Engineer: The target is a bacteriocin from Clostridium, possibly one domain of it: MKKKKCLSAVLFDIGLVSTLSISASAYSLIGKCNGVGCEAQLNVSGNKFRAGTYASQTMAKISVTLDGESEWWADKDIQQNKKEAYTYATIKTLNAWSTHHADNNRGDDFNRSIGYQNGNFFRK

The starting minibinder is: MTAEELEKLLKEADQEPGKMEQLFEYLAKKDPEGIAKLFKELAEKSEDGKRDFRLWRNWREYMEDVRQNQ

Analyst: Every structure and binding effect discussed here is computed rather than measured.

Engineer: The first round makes P32A and N58K in the binder. Pro32 has no steady target contact, and Asn58 packs on target Tyr88. What is your verdict?

Analyst: Unfavourable; predicted binding falls sharply. No reliable complex emerges, so the contacts offer no explanation. The starting design remains the current lead.

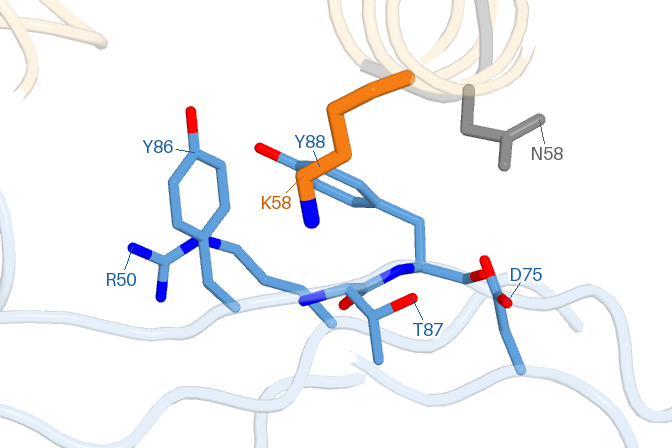
N58K overlaid on the earlier pose near target Asp75 and Tyr88, with the old side chain gray, the new one orange and target residues blue. The close-ups each come from a single predicted structure, whose polar contacts are dashed; only those that persist from model to model count as bonds in the text.

Engineer: Do Y62L and V66E leave binding intact? Tyr62 packs against target Lys48, Phe49, Arg50 and Tyr88, while Val66 has a backbone hydrogen bond with target Ser45.

Analyst: No, they severely impair predicted binding, and the pose becomes uncertain. Leucine may cover that patch less well than a broad aromatic ring, though V66E could also be responsible.

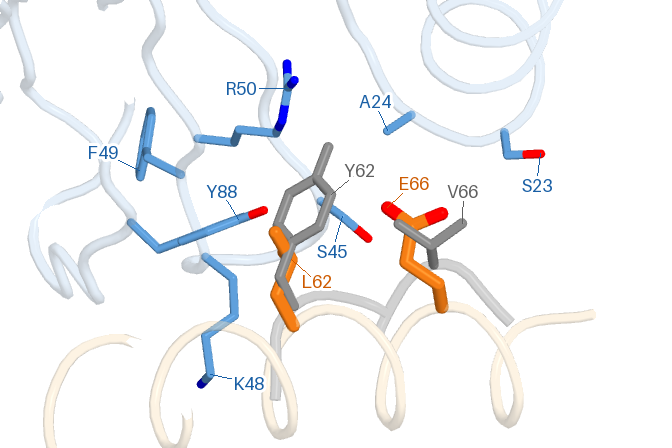
Y62L and V66E overlaid on the earlier pose near target Ser45, Lys48 and Tyr88.

Engineer: Now P32A with D65E. Asp65, in helix 4, packs on target Ser45 and Lys48, with a backbone hydrogen bond to Ser45. Is affinity gained or lost?

Analyst: Predicted affinity rises, making this the current lead. Glu65 loses the hydrogen bond but adds packing on target Gly46, while Ala32 stays off the target. Glutamate's extra reach may help, although neither mutation is isolated.

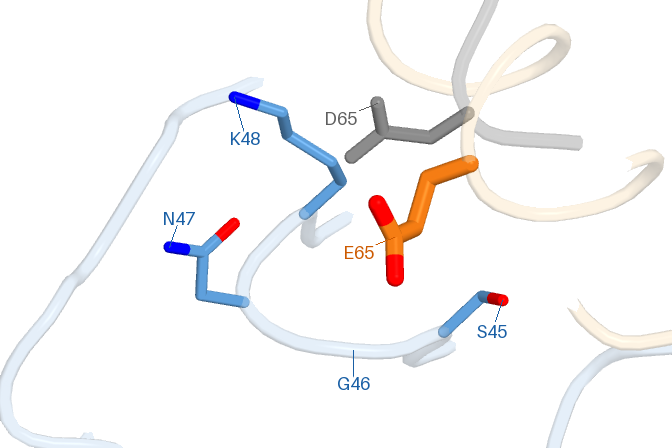
D65E beside target Ser45, Gly46 and Lys48.

Engineer: Is the binder improved by L9V and E16Q? Leu9 grazes target Leu7, and Glu16, in a loop, forms a salt bridge with target Lys83.

Analyst: It appears not; modelled binding is much worse, with no dependable pose. Neutral glutamine cannot form that salt bridge, a plausible cause.

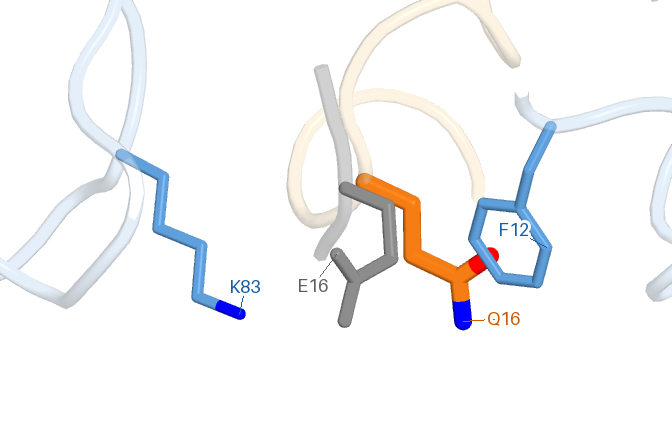
E16Q overlaid on the earlier pose near target Lys83.

Engineer: How do you judge N58W with V66S? Asn58 rests on target Tyr88, and Val66 now just brushes target Ser23, Ala24 and Ser45.

Analyst: Very unfavourable; predicted binding drops and the placement is unresolved. Tryptophan may be too bulky here, or serine may weaken helix 4.

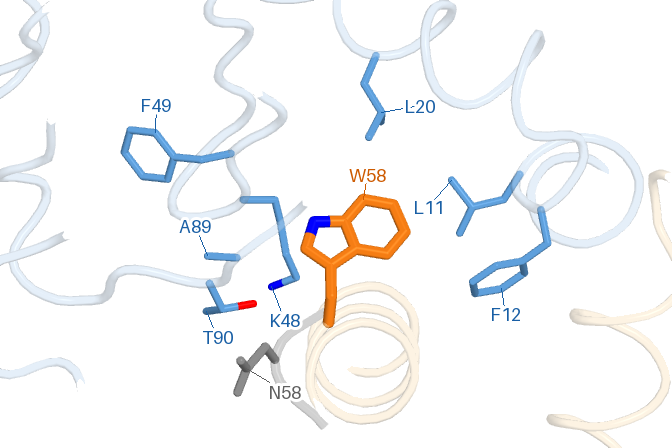
N58W with target Leu11, Phe12, Lys48 and Phe49.

Engineer: Does binding survive L55R and E65Q? Leu55 packs on target Tyr86 and Tyr88, and Glu65 on target Ser45, Gly46 and Lys48.

Analyst: It is predicted to weaken. Arg55 gains a salt bridge to target Asp77 but leaves Tyr88. Gln65 keeps its packing and adds a backbone hydrogen bond with Ser45. Binder Arg51 and Arg54 lose contact with target Gln79 and Thr87, respectively. The new bridge may not repay disturbed packing and the charge removed near Lys48.

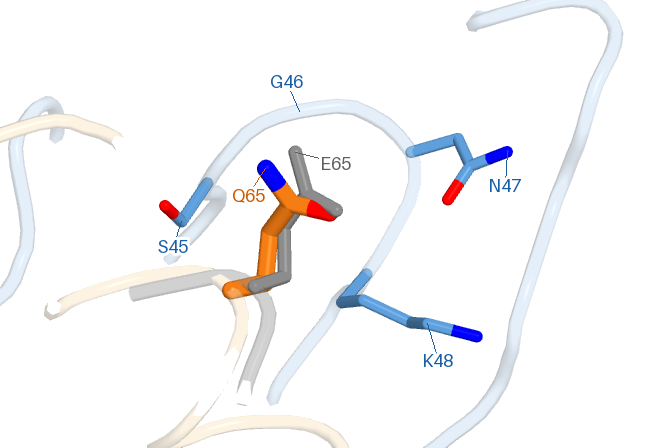
E65Q beside target Ser45, Gly46 and Lys48.

Engineer: Do A13S and E21N gain or lose affinity? Ala13 has no stable contact. Glu21, in helix 2, forms a salt bridge with target Arg50, packs on Tyr86 and hydrogen-bonds to Tyr88.

Analyst: They lose a great deal in the prediction. Asn21 only skims Arg50 and Tyr88, and Ser13 grazes target Glu84. Binder Val66 picks up target Ile22, but Gly18 releases target Glu84 and Trp59 leaves target Tyr88. Asparagine is probably too short, and lacks the charge, to replace glutamate.

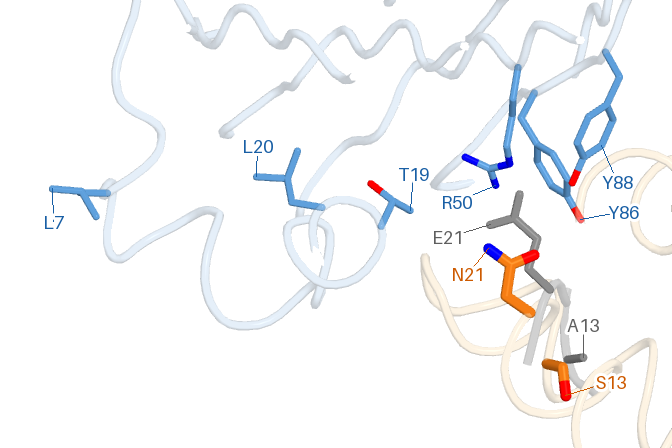
E21N and A13S with target Arg50, Tyr86 and Tyr88.

Engineer: Do E25W and E61Q improve the binder? Glu25 makes no lasting contact, and Glu61 lightly touches target Lys48.

Analyst: Apparently not; computed binding worsens greatly. Trp25 still finds no partner and Gln61 still brushes Lys48, so the contacts don't explain it.

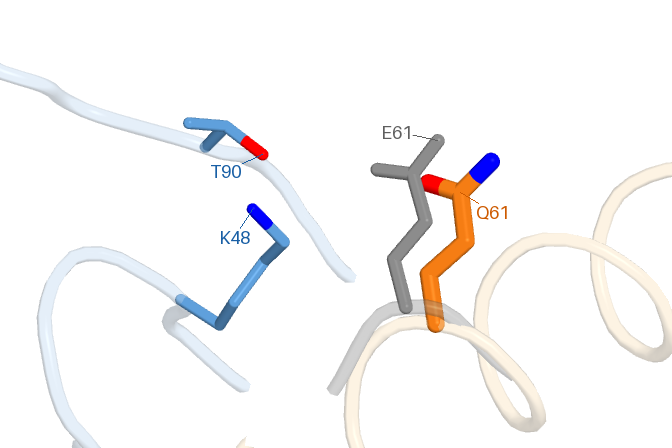
E61Q near target Lys48 and Thr90.

Engineer: What about E16D and E61D, shortening the acids at target Lys83 and Lys48?

Analyst: Unfavourable; predicted binding declines. Asp16 keeps the salt bridge and Asp61 the light touch. Side-chain length may matter as well as charge, but the contacts show no clear cause.

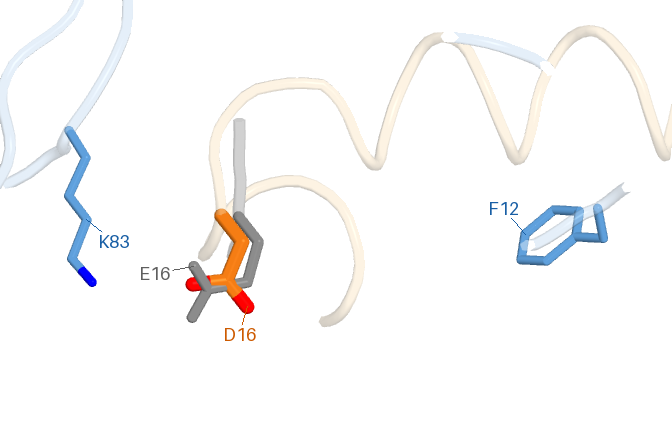
E16D near target Phe12 and Lys83.

Engineer: Is binding preserved with E21Y and E61K? These replace the acid bridging target Arg50 and the one grazing target Lys48.

Analyst: No, it is badly impaired in the model, with no trustworthy pose. Tyrosine cannot supply the salt bridge, and Lys61 might repel Lys48.

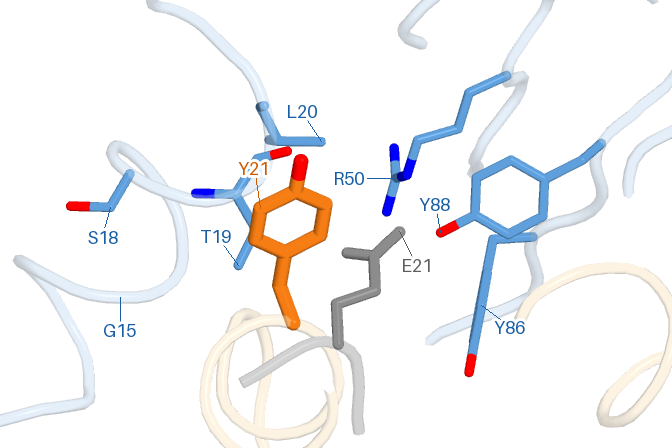
E21Y overlaid on the earlier pose near target Arg50, Tyr86 and Tyr88.

Engineer: Which way does affinity move with P17N and Q22W? Pro17 packs on target Lys83, and Gln22 on target Leu11.

Analyst: Predicted affinity falls steeply, and the binder finds no clear position. Proline's rigidity may shape the loop that presents Glu16, or tryptophan may crowd its neighbours.

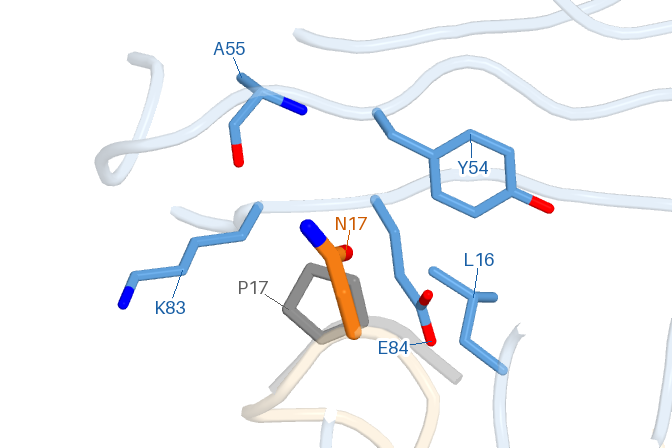
P17N overlaid on the earlier pose near target Tyr54, Lys83 and Glu84.

Engineer: Do E21V and E65D help? Glu21 holds target Arg50, Tyr86 and Tyr88, while Glu65 lies along target Ser45, Gly46 and Lys48.

Analyst: It appears not; modelled binding is far weaker and the pose unreliable. The starting design accommodates Asp65, so suspicion falls mainly on valine, which offers neither charge nor side-chain hydrogen bonds.

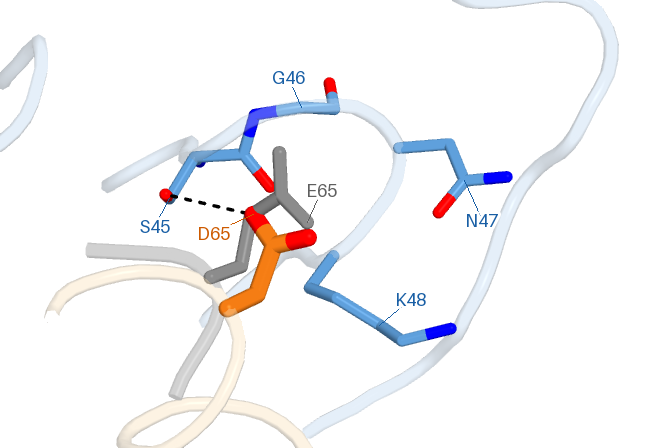
E65D beside target Ser45, Gly46 and Lys48.

Engineer: Your verdict on A36D with N58K? Ala36, in helix 3, has no steady target contact, and Asn58 packs on target Tyr88.

Analyst: Favourable; predicted binding goes up, and this becomes the current lead. Lys58 keeps that packing, hydrogen-bonds to the Tyr88 backbone and forms a salt bridge with target Asp75. Asp36 stays off the target, while binder Pro17 gains target Tyr54. Lysine's reach and charge seem to suit the site, yet it fares badly in the first round, without D65E or A36D, so any benefit appears to depend on context.

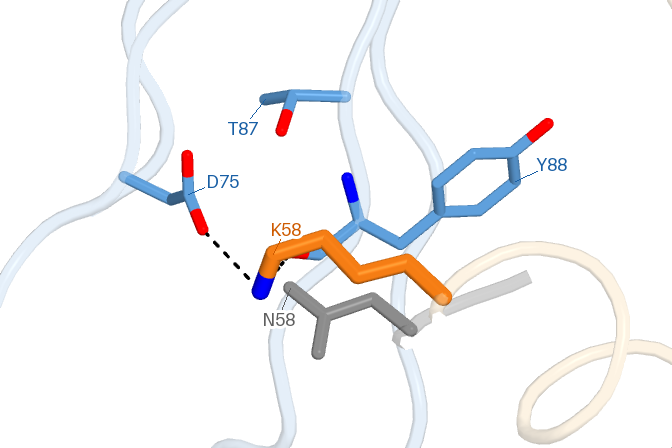
N58K with target Asp75, Thr87 and Tyr88.

Engineer: Do L9K and E25M leave binding intact? Leu9 now has no consistent contact, and Glu25 grazes target Thr19.

Analyst: No, predicted binding suffers heavily and no convincing complex forms. Such sparse contacts don't explain the loss; the binder's own fold may be affected.

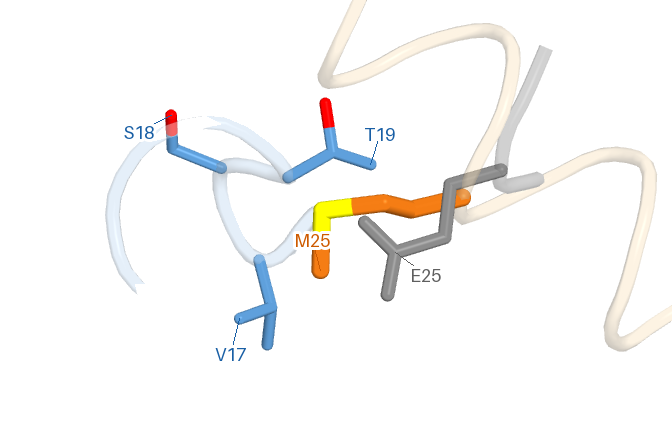
E25M overlaid on the earlier pose near target Ser18 and Thr19.

Engineer: Do Q15R and E21S raise or lower affinity? Gln15 brushes target Lys83, and Glu21 still engages target Arg50, Tyr86 and Tyr88.

Analyst: They lower computed affinity sharply, leaving the pose in doubt. Serine is short and uncharged, probably a poor partner for Arg50, and Arg15 could repel Lys83.

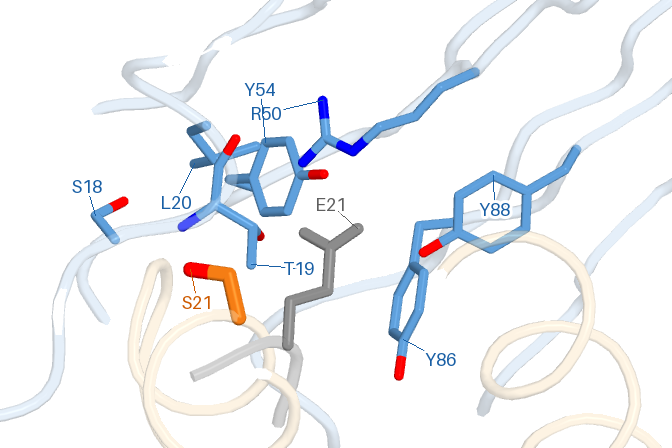
E21S overlaid on the earlier pose near target Arg50, Tyr86 and Tyr88.

Engineer: Is the binder improved by A13H and F39L? Neither Ala13, in helix 1, nor Phe39, in helix 3, steadily touches the target.

Analyst: It appears so; predicted binding strengthens, and both join the current lead. Neither new residue makes steady contact, but binder Glu16 now packs on target Lys83, and binder Arg54 hydrogen-bonds to the backbone of target Lys76. The effect is presumably indirect, perhaps through how the helices settle.

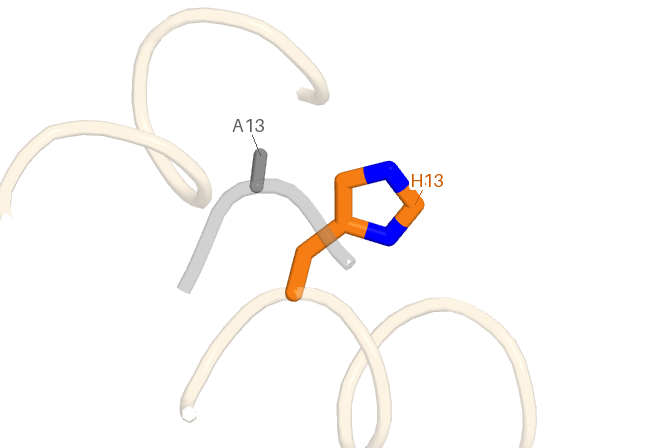
A13H, with no target residue close enough to be drawn.

Engineer: How do you rate Q15F with Y62F? Gln15 skims target Lys83, and Tyr62 packs on target Lys48, Phe49, Arg50 and Tyr88.

Analyst: Strongly unfavourable; predicted binding drops, with no settled pose. Phenylalanine keeps the ring, so the tyrosine hydroxyl may matter, unless Phe15 is the cause.

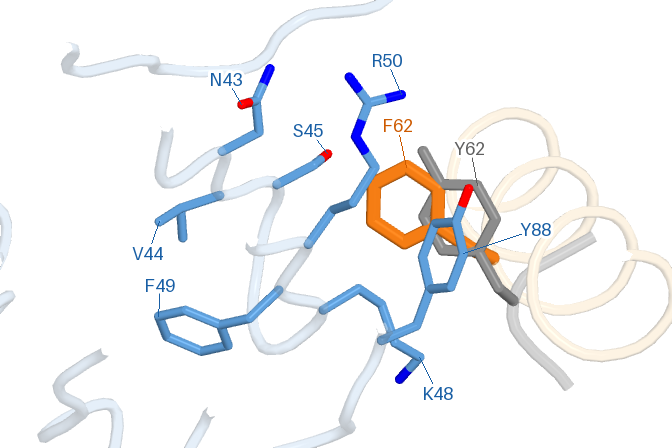
Y62F near target Lys48, Phe49, Arg50 and Tyr88.

Engineer: Does binding withstand K58I and Y62L? Lys58 engages target Asp75 and Tyr88, and Tyr62 covers the patch around target Phe49.

Analyst: No, modelled binding is greatly impaired and the placement uncertain. Isoleucine cannot make lysine's polar bonds and leucine lacks the ring, so both supports beside Tyr88 probably suffer.

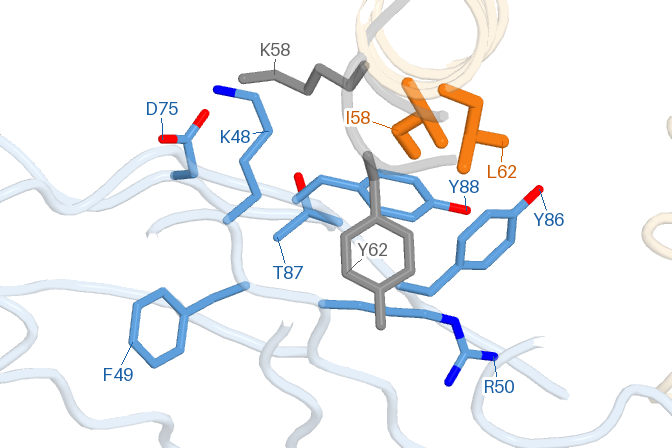
K58I and Y62L overlaid on the earlier pose near target Phe49, Asp75 and Tyr88.

Engineer: Which design comes out best overall?

Analyst: The one carrying A13H, P32A, A36D, F39L, N58K and D65E. It has a confidently modelled interface and is predicted to bind far better than the start: MTAEELEKLLKEHDQEPGKMEQLFEYLAKKDAEGIDKLLKELAEKSEDGKRDFRLWRKWREYMEEVRQNQ

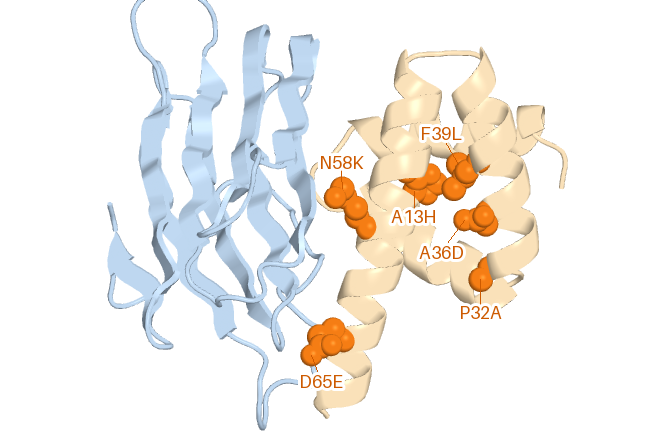
The final complex, with the target pale blue, the binder pale orange and the changed side chains as orange spheres.

Engineer: What does this target want from a binder?

Analyst: The predictions favor packing around target Tyr86 and Tyr88, ringed by complementary charges. Binder Leu55, Trp59 and Tyr62 supply hydrophobic and aromatic surface. Glu21 pairs with target Arg50, Asp14 with target Lys82 and Glu16 with target Lys83, beside a rigid Pro17. Glu65 lies along target Ser45 to Lys48. On the target's acidic side, Asp77 takes binder Arg51 and Arg54, and Asp75 takes Lys58 in a suitable background.

They disfavor replacing Glu21 or Tyr62, shortening or neutralising the glutamates at 16, 61 and 65, and putting tryptophan or isoleucine at 58. Because mutations come in pairs, these preferences remain inferences, and positions away from the interface also appear to matter.